# Designing a minibinder for a Tessaracoccus YbjN domain protein

The starting design is a 91-residue minibinder that lays its β-sheet against a helix of the target, a YbjN domain-containing protein from Tessaracoccus. Every structure here is a prediction, and the binding verdicts are computed from those structures, with nothing measured.

Target sequence: MASWDELKAFVHREWNATDLDDNNLQLVFELPSLRSQAVVVEHASNEEADWVKFKSAIGQLSEIDLWTAAEALSRKVVGGIIVEEGYVVVVSAMPLANVDRTDIIETMFRITSIADELENQFLGTDSI

Starting binder sequence: DEYDVGFASEAKSSDFDYLLDFLKNLVKENFGLDVSEKDIEDLVEEVVENGYDFAMREFDVEKDGKTYTVMIALMRLSSPDKYSAYVEVEQ

A model of the two together, with the target as the first chain:
């Protein structure tokens, strides 16, 4: 992809995405666990860099054992964990100039599967 | 050496048997591993017949005295009868 506009067009063509604003797309996946998994695709640009981030929240910081989540992610090839607005969020980022369609597809799979896997690990612990 | 390789591919059919064969061939052609239909039937059912947008399965496959962990995921795309598949293998 040469631009954010081209990436947005591709994502809208392949998935049912919603524009949250000019720089943020949301995809929502319905899962067999009867939960939905949201993925946000963010255009993260500044004076020196032009990046795309894939983000998926796995739960609130008050409900998630951050140590356990970080340890589980350490066994994955790609991904990071951040805390954003009180949520634990799995993130993968790449330079927009180097991104092709295969990279987007594979990253979409990886972020969704990691987030779902981690969320499943925490569902049985704090529902009451 | 360690390796963690993933391949994505698109299927243009909602036929159950076609998708089973598509997933089996994706693993065989890219990794040389044979996946049983029993390991992936429920994955295909969940996305194609039950209407979920994403599902995945992870299981071990033995070959030549080595154990491989195979993850297969399937996503429903916005177009009818279109699906994206992803396979990742680690040893």
């Amino acid at each position: 992809m040469a631009s954010w506009d081209e990436l947005k067009a591709f994502v809208h063509r392949e998935w049912n995405a919603t524009d949250l604003d000019d720089n943020n797309l949301q995809l929502v996946f319905e899962l067999p666990s009867l939960r939905s998994q949201a993925v946000v695709v963010e255009h993260a640009s500044n004076e020196e860099a032009d990046w795309v981030k894939f983000k998926s929240a796995i739960g609130q910081l008050s409900e998630i054992d951050l140590w356990t989540a970080a340890e589980a992610l350490s066994r994955k090839v790609v991904g990071g964990i951040i805390v954003e607005e009180g949520y634990v969020v799995v993130v993968s980022a790449m330079p927009l100039a180097n991104v092709d369609r295969t990279d987007i597809i594979e990253t979409m799979f990886r972020i969704t599967s990691i987030a779902d896997e981690l969320e499943n690990q925490f569902l049985g612990t704090d529902s009451i | 050496d360690e390796y963690d390789v993933g391949f994505a591919s698109e299927a243009k059919s909602s036929d159950f048997d076609y998708l089973l064969d598509f997933l089996k061939n994706l693993v065989k052609e890219n990794f040389g591993l044979d996946v049983s239909e029993k390991d992936i039937e429920d994955l295909v059912e969940e996305v194609v017949e039950n209407g979920y947008d994403f599902a995945m399965r992870e299981f071990d496959v033995e070959k030549d005295g080595k154990t491989y962990t195979v993850m297969i995921a399937l996503m429903r795309l916005s177009s009818p009868d279109k699906y994206s598949a992803y396979v990742e293998v680690e040893q």

The binder's sheet covers target F109 and its neighbours. Binder residues 52 to 55 run alongside the target strand bearing F29 and E30, while the loop holding binder L77 and S78 meets target E14 and W15. Each step makes substitutions in the template, the best design so far, and only an improvement replaces it.

## Step 1: L77K+E88N

Problem: Binder L77, in a loop, rests against target E14 and W15, and E88, on strand 4, forms a salt bridge with target R110. Explain briefly how L77K+E88N changes predicted binding.

Solution: It erodes predicted binding, so the template stands. K77 forms a salt bridge with E14 but leaves W15, and N88 finds no lasting partner. Binder F54 gains a backbone hydrogen bond with target E30, but these gains apparently do not cover the losses. Either substitution could be responsible.

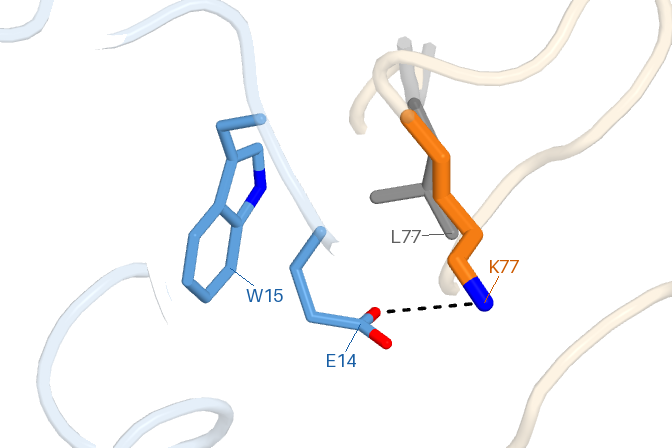
L77K beside target E14 and W15, with the old side chain gray, the new one orange and target residues blue. Each close-up shows one of several predicted models, with close polar atoms joined by dashes; only those that persist from model to model count as bonds in the text.

## Step 2: F54H

Problem: Binder F54, on strand 2, nestles among target F29, L31, F109, T112 and S113. Does F54H make the binder less effective in the prediction?

Solution: Yes, far less effective, and the model cannot place it reliably on the target. Histidine keeps a flat ring, but it is smaller and more polar, probably a poor match for this largely hydrophobic pocket.

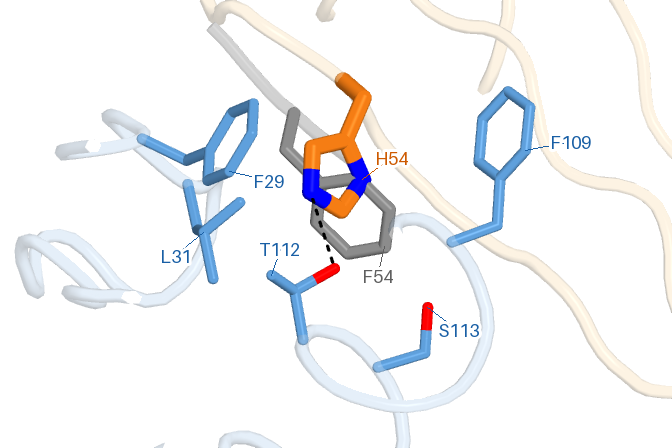
F54H with target F29, L31, F109, T112 and S113.

## Step 3: F54L

Problem: The template still has F54 in the pocket between the target's strand and helix. What does F54L do to predicted affinity?

Solution: It lowers it. L54 touches L31, F109 and T112 but misses F29 and S113. Binder Y52 and D53 also draw away from target E30, and M56 from E117. Leucine seems hydrophobic enough to hold the pose but too small to fill the pocket.

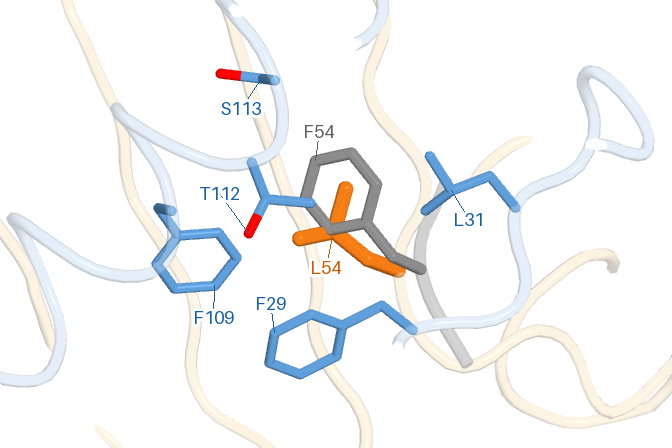
F54L with target F29, L31, F109, T112 and S113.

## Step 4: A73E

Problem: Binder A73, on strand 3, lies against target F109. Is the A73E version predicted to bind better than the template?

Solution: No, it is predicted to be a far poorer binder. E73 still touches F109 and adds a hydrogen bond to target S113, while binder M56 loses S113 and E117. Crowding a charged group against an aromatic ring likely costs more than the hydrogen bond returns.

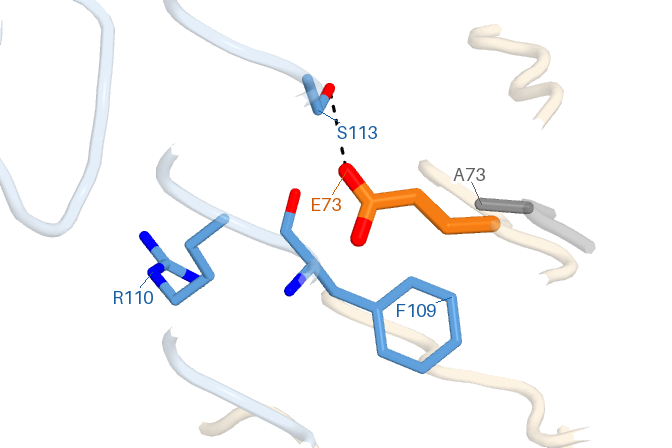
A73E with target F109, R110 and S113.

## Step 5: D53I+L74Y

Problem: Binder D53, in a loop, touches target F29 and E30 and hydrogen-bonds to the E30 backbone. L74, on strand 3, only grazes target F109. How does D53I+L74Y change predicted binding?

Solution: It erodes it severely, leaving no trustworthy bound arrangement. Isoleucine cannot make side-chain hydrogen bonds, and tyrosine may disturb the binder's own core. The two effects cannot be separated here.

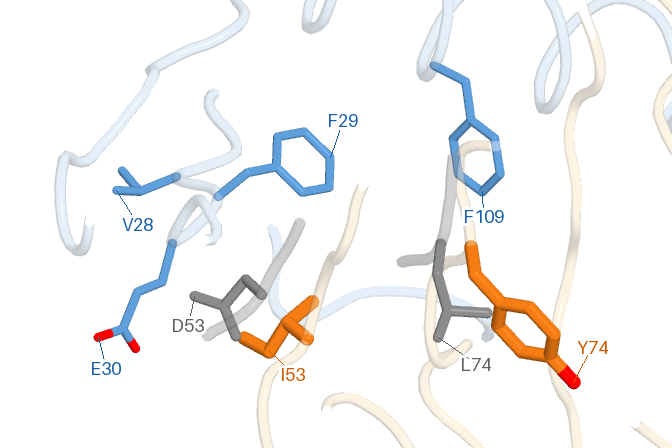
D53I+L74Y with target V28, F29, E30 and F109.

## Step 6: Y52F+A85E

Problem: Binder Y52, in a loop, leans on target E30, L31 and P32, while A85, on strand 4, hardly reaches target F109. Does Y52F+A85E weaken predicted binding?

Solution: Yes, greatly. F52 keeps the tyrosine's contacts and adds target L34, E85 stays marginal, and binder M56 loses target E117. The contacts explain little of the drop. Side chains alternate faces along a strand, so E85 may bury a charge inside the binder.

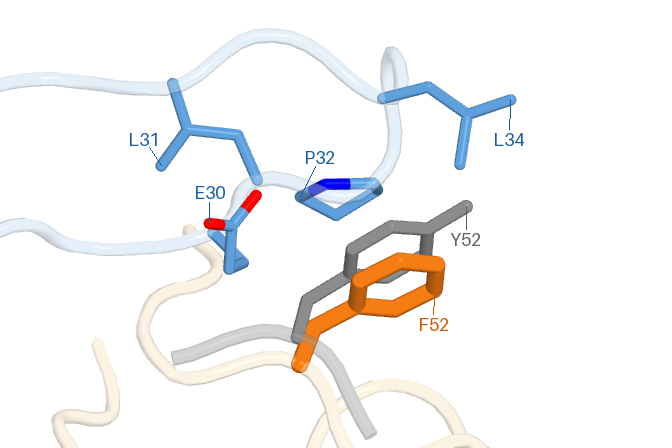
Y52F with target E30, L31, P32 and L34.

## Step 7: A8R+F54Q

Problem: Binder A8, on strand 1, brushes target I105 and E106, and F54 occupies the pocket beside target F29 and F109. What does A8R+F54Q do to predicted affinity?

Solution: It lowers it sharply, and the binder's placement becomes uncertain. A polar glutamine in the pocket would be explanation enough, given F54H, although the long arginine may contribute.

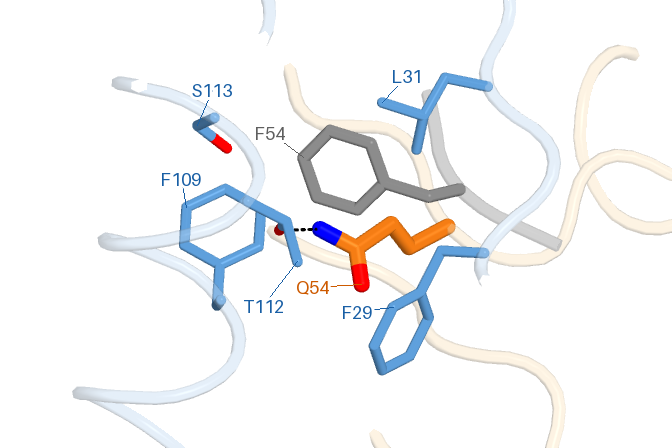
F54Q with target F29, L31, F109, T112 and S113.

## Step 8: A8G+L74Y

Problem: Binder A8 has only glancing contact with target I105 and E106, as does L74 with F109. Is the A8G+L74Y version expected to outdo the template?

Solution: No, it is expected to bind far worse, with no dependable docking. L74Y has now featured in two such results, hinting that this leucine supports the fold. Glycine also tends to destabilize strands, however, so neither substitution can be singled out.

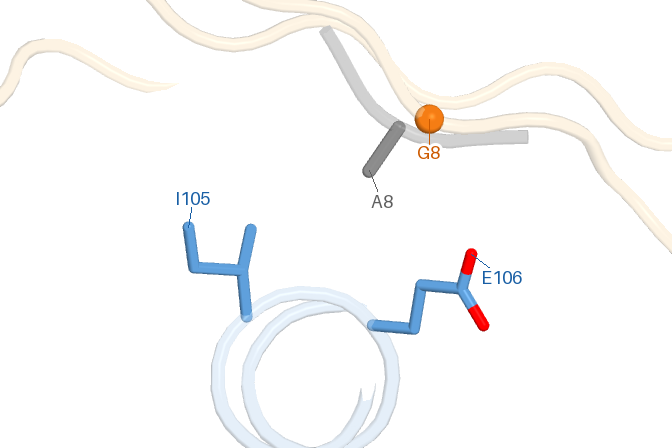
A8G with target I105 and E106.

## Step 9: F7H+E88L

Problem: Binder F7, on strand 1, skims target E106, and E88 pairs with target R110. Describe how F7H+E88L affects predicted binding.

Solution: It leaves it about as is, and the template stays. H7 remains peripheral, L88 gives up the salt bridge, and binder M56 slips off target E117. The bridge looks dispensable, which shifts suspicion in step 1 toward L77K.

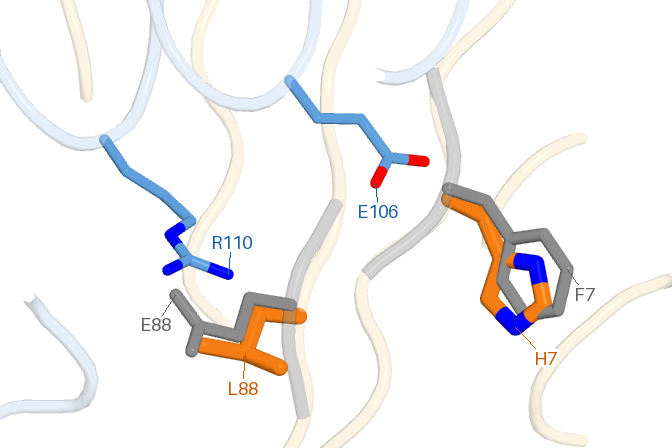
F7H+E88L with target E106 and R110.

## Step 10: F54N+L74M

Problem: Binder F54 spans the pocket from target F29 to S113, while L74 scarcely meets F109. Does F54N+L74M make for a less effective binder in the model?

Solution: Yes, much less effective, and no convincing complex emerges. Small, polar asparagine is the likely cause, in line with the other polar residues at 54, though L74M is not tested alone.

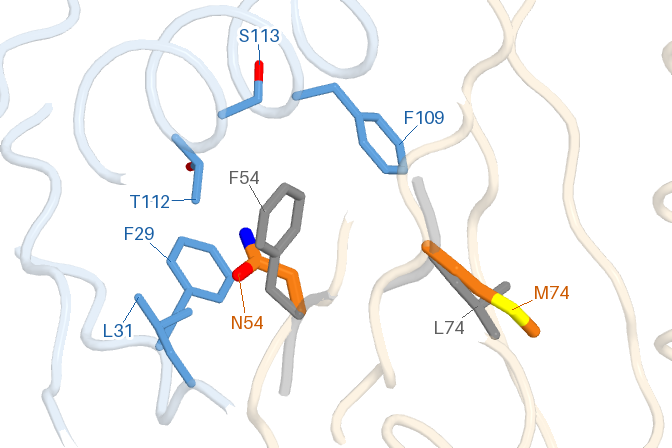
F54N+L74M, laid onto the earlier design's pose, with target F29, L31, F109, T112 and S113.

## Step 11: M56R

Problem: Binder M56, on strand 2, lies across target S113 and E117. What does M56R do to predicted affinity?

Solution: It raises it, and this design becomes the template. R56 keeps those contacts and adds a salt bridge with target D116, while binder A8 settles against target E106. Arginine probably suits this acidic stretch of helix because its long stem packs as methionine does and its tip supplies the opposite charge.

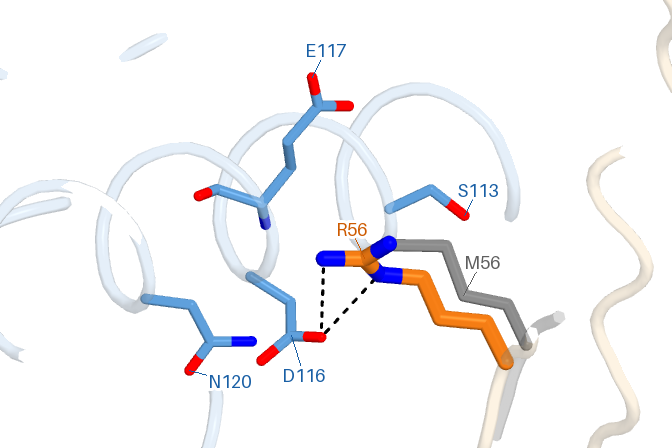
M56R with target S113, D116, E117 and N120.

## Step 12: M71K+S78K

Problem: Binder M71, on strand 3, just reaches target S113. Loop residue S78 touches target W15 and hydrogen-bonds to the backbone of R13 and E14. Is the M71K+S78K version predicted to be the better binder?

Solution: Yes, and both substitutions join M56R in the template. K78 keeps the backbone pairing with E14 and the W15 contact, touches target N16, and bonds to the backbone of H12 in place of R13. K71 sits near the like-charged target K76, which loses a salt bridge to binder D4, but a repulsion between binder E58 and target E117 also disappears. Either lysine's effects could account for the gain.

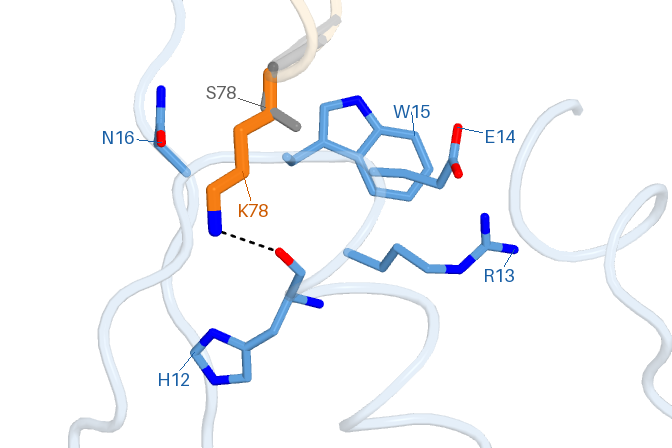
S78K with target H12, R13, E14, W15 and N16.

## Step 13: E46Q

Problem: Binder E46, on helix 2, touches target P32. Explain how E46Q changes predicted binding.

Solution: It leaves it essentially as is, so E46 stays. Q46 meets P32 in the same way, suggesting that this contact does not need a negative charge.

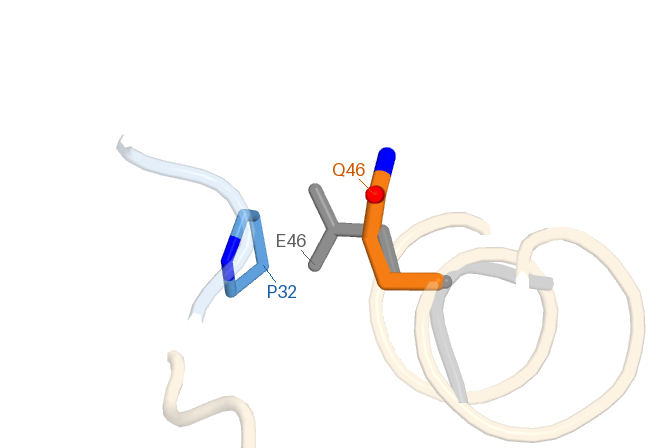
E46Q with target P32.

## Step 14: L77K

Problem: In the current template, binder L77 rests on target W15. Does L77K alone reduce predicted binding?

Solution: Yes, and it is set aside. K77 forms a salt bridge with target E14 and this time retains W15, while binder K78 loses target N16. An exposed salt bridge probably does not repay the loss of leucine's hydrophobic cover beside the tryptophan.

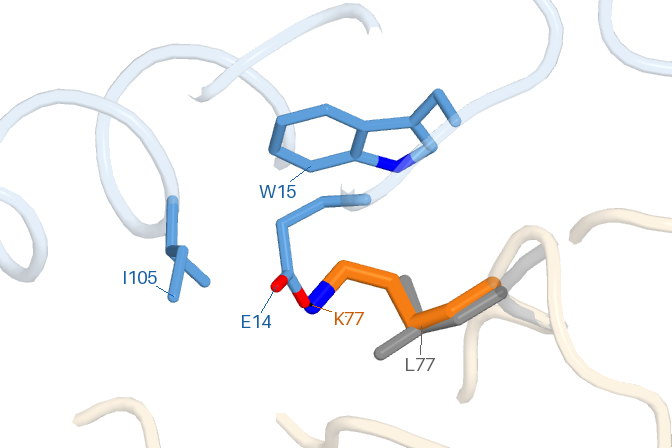
L77K with target E14, W15 and I105.

## Step 15: S84A

Problem: Binder S84, on strand 4, sits against target F109. What does S84A do to predicted affinity?

Solution: It leaves it about unchanged, so the serine stays. A84 keeps the F109 contact, implying that the hydroxyl adds little. Elsewhere, binder E10 pairs with target R101 and K78 touches E14, without evident benefit.

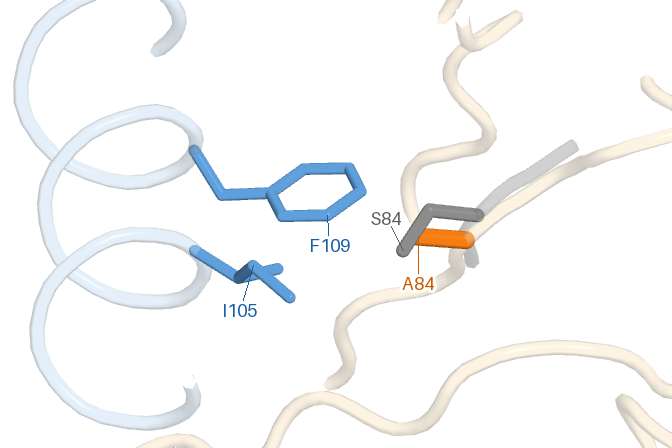
S84A with target I105 and F109.

## Step 16: E46Q+Y52F

Problem: Binder E46 and Y52 both meet target P32, and Y52 also covers E30 and L31. Is the E46Q+Y52F version a better binder in the prediction?

Solution: No, it is predicted to be on par, and the template remains. The contacts persist, with F52 adding target L34. The tyrosine hydroxyl appears unnecessary, which points to A85E as the likelier trouble in step 6.

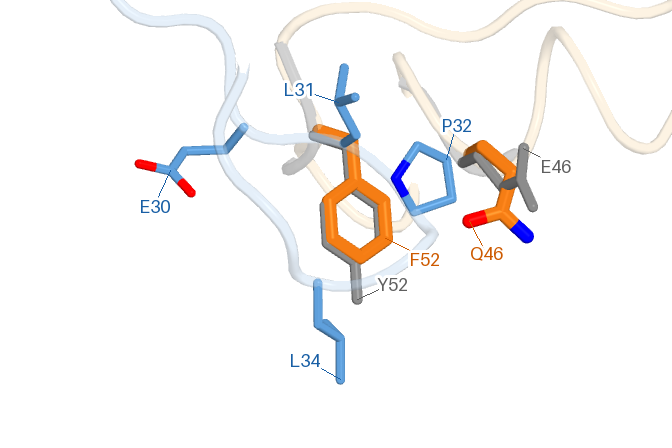
E46Q+Y52F with target E30, L31, P32 and L34.

## Step 17: E46K+D53N

Problem: Binder E46 touches target P32, and D53 lies along F29 and E30, bonding to the E30 backbone. How does E46K+D53N change predicted binding?

Solution: It erodes it, so neither is kept. Both new residues preserve the old contacts, although binder F54 loses target S113. That small shift gives no clear explanation, and the drop cannot be assigned to one substitution.

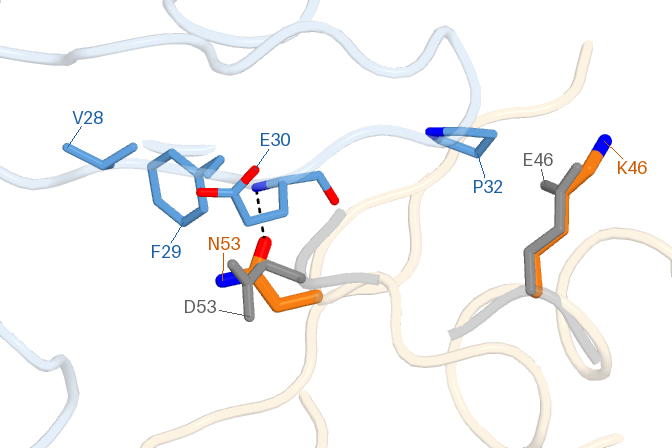
E46K+D53N with target V28, F29, E30 and P32.

## Step 18: V5W+Y52F

Problem: Binder V5, in a loop, has no consistent partner on the target, while Y52 lies on target E30, L31 and P32. Does V5W+Y52F render the binder less effective in the model?

Solution: No, it is about equally effective, and the template holds. W5 finds no partner either, F52 again reaches target L34, and binder A8 loses its contact and hydrogen bond with target E106. Bulk that misses the target seems to add nothing.

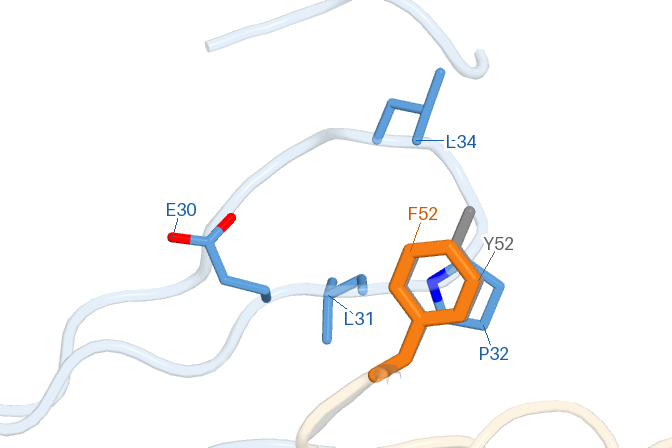
Y52F with target E30, L31, P32 and L34.

## Step 19: L77Y

Problem: Binder L77 still lies against target W15. What does L77Y do to predicted affinity?

Solution: It leaves it roughly unchanged, so L77 stays. Y77 touches target E14 as well as W15. Binder E10 moves from E14 toward target R101 and I105, while binder K82 nears the like-charged R101. Tyrosine, unlike lysine, presumably preserves the hydrophobic cover.

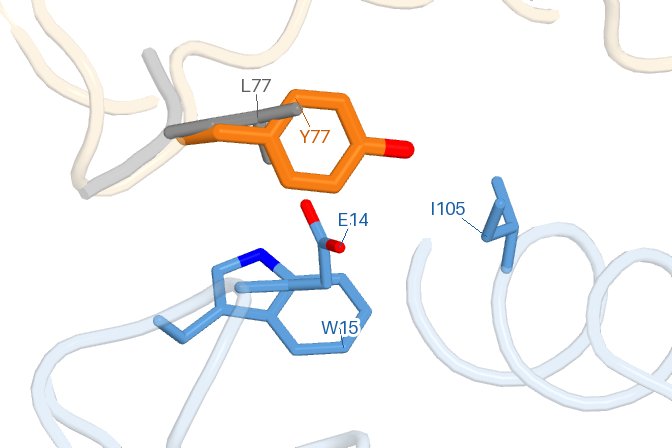
L77Y with target E14, W15 and I105.

## The resulting design

The best design is the template from step 12, carrying M56R+M71K+S78K. It is predicted to bind far better than the start, with a confidently modelled interface.

Final binder sequence: DEYDVGFASEAKSSDFDYLLDFLKNLVKENFGLDVSEKDIEDLVEEVVENGYDFARREFDVEKDGKTYTVKIALMRLKSPDKYSAYVEVEQ

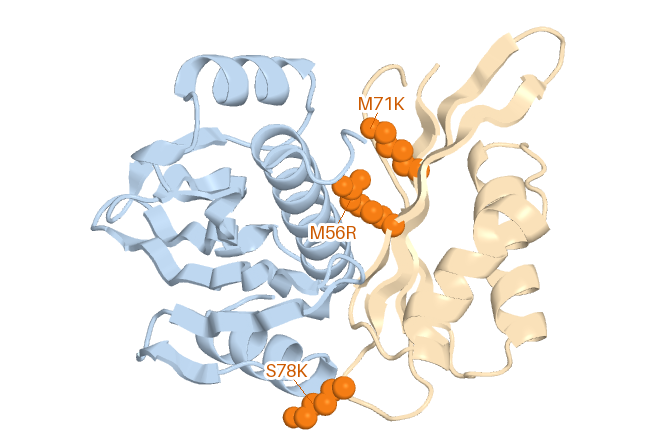
The whole final complex, with the target pale blue, the binder pale orange and side chains that differ from the start as orange spheres.

## What this target wants

The predictions favor a hydrophobic centre around target F109. Binder position 54 does best with phenylalanine, ahead of leucine and far ahead of polar residues. Binder M75 and Y86 also meet F109, though neither is varied. Next to that ring, the models favor alanine over glutamate at 73 and accept serine or alanine at 84.

Around the rim, they favor arginine at binder position 56, facing target D116 and E117, and the paired lysines at 71 and 78. Position 77 suits leucine or tyrosine beside target W15, and either tyrosine or phenylalanine serves at 52. The salt bridge from binder E88 appears optional.

The predictions argue against charge at 73 and lysine at 77, even though these bring a new hydrogen bond or salt bridge. They also favor leaving binder D53, L74 and A85 alone, although that evidence comes only from paired substitutions.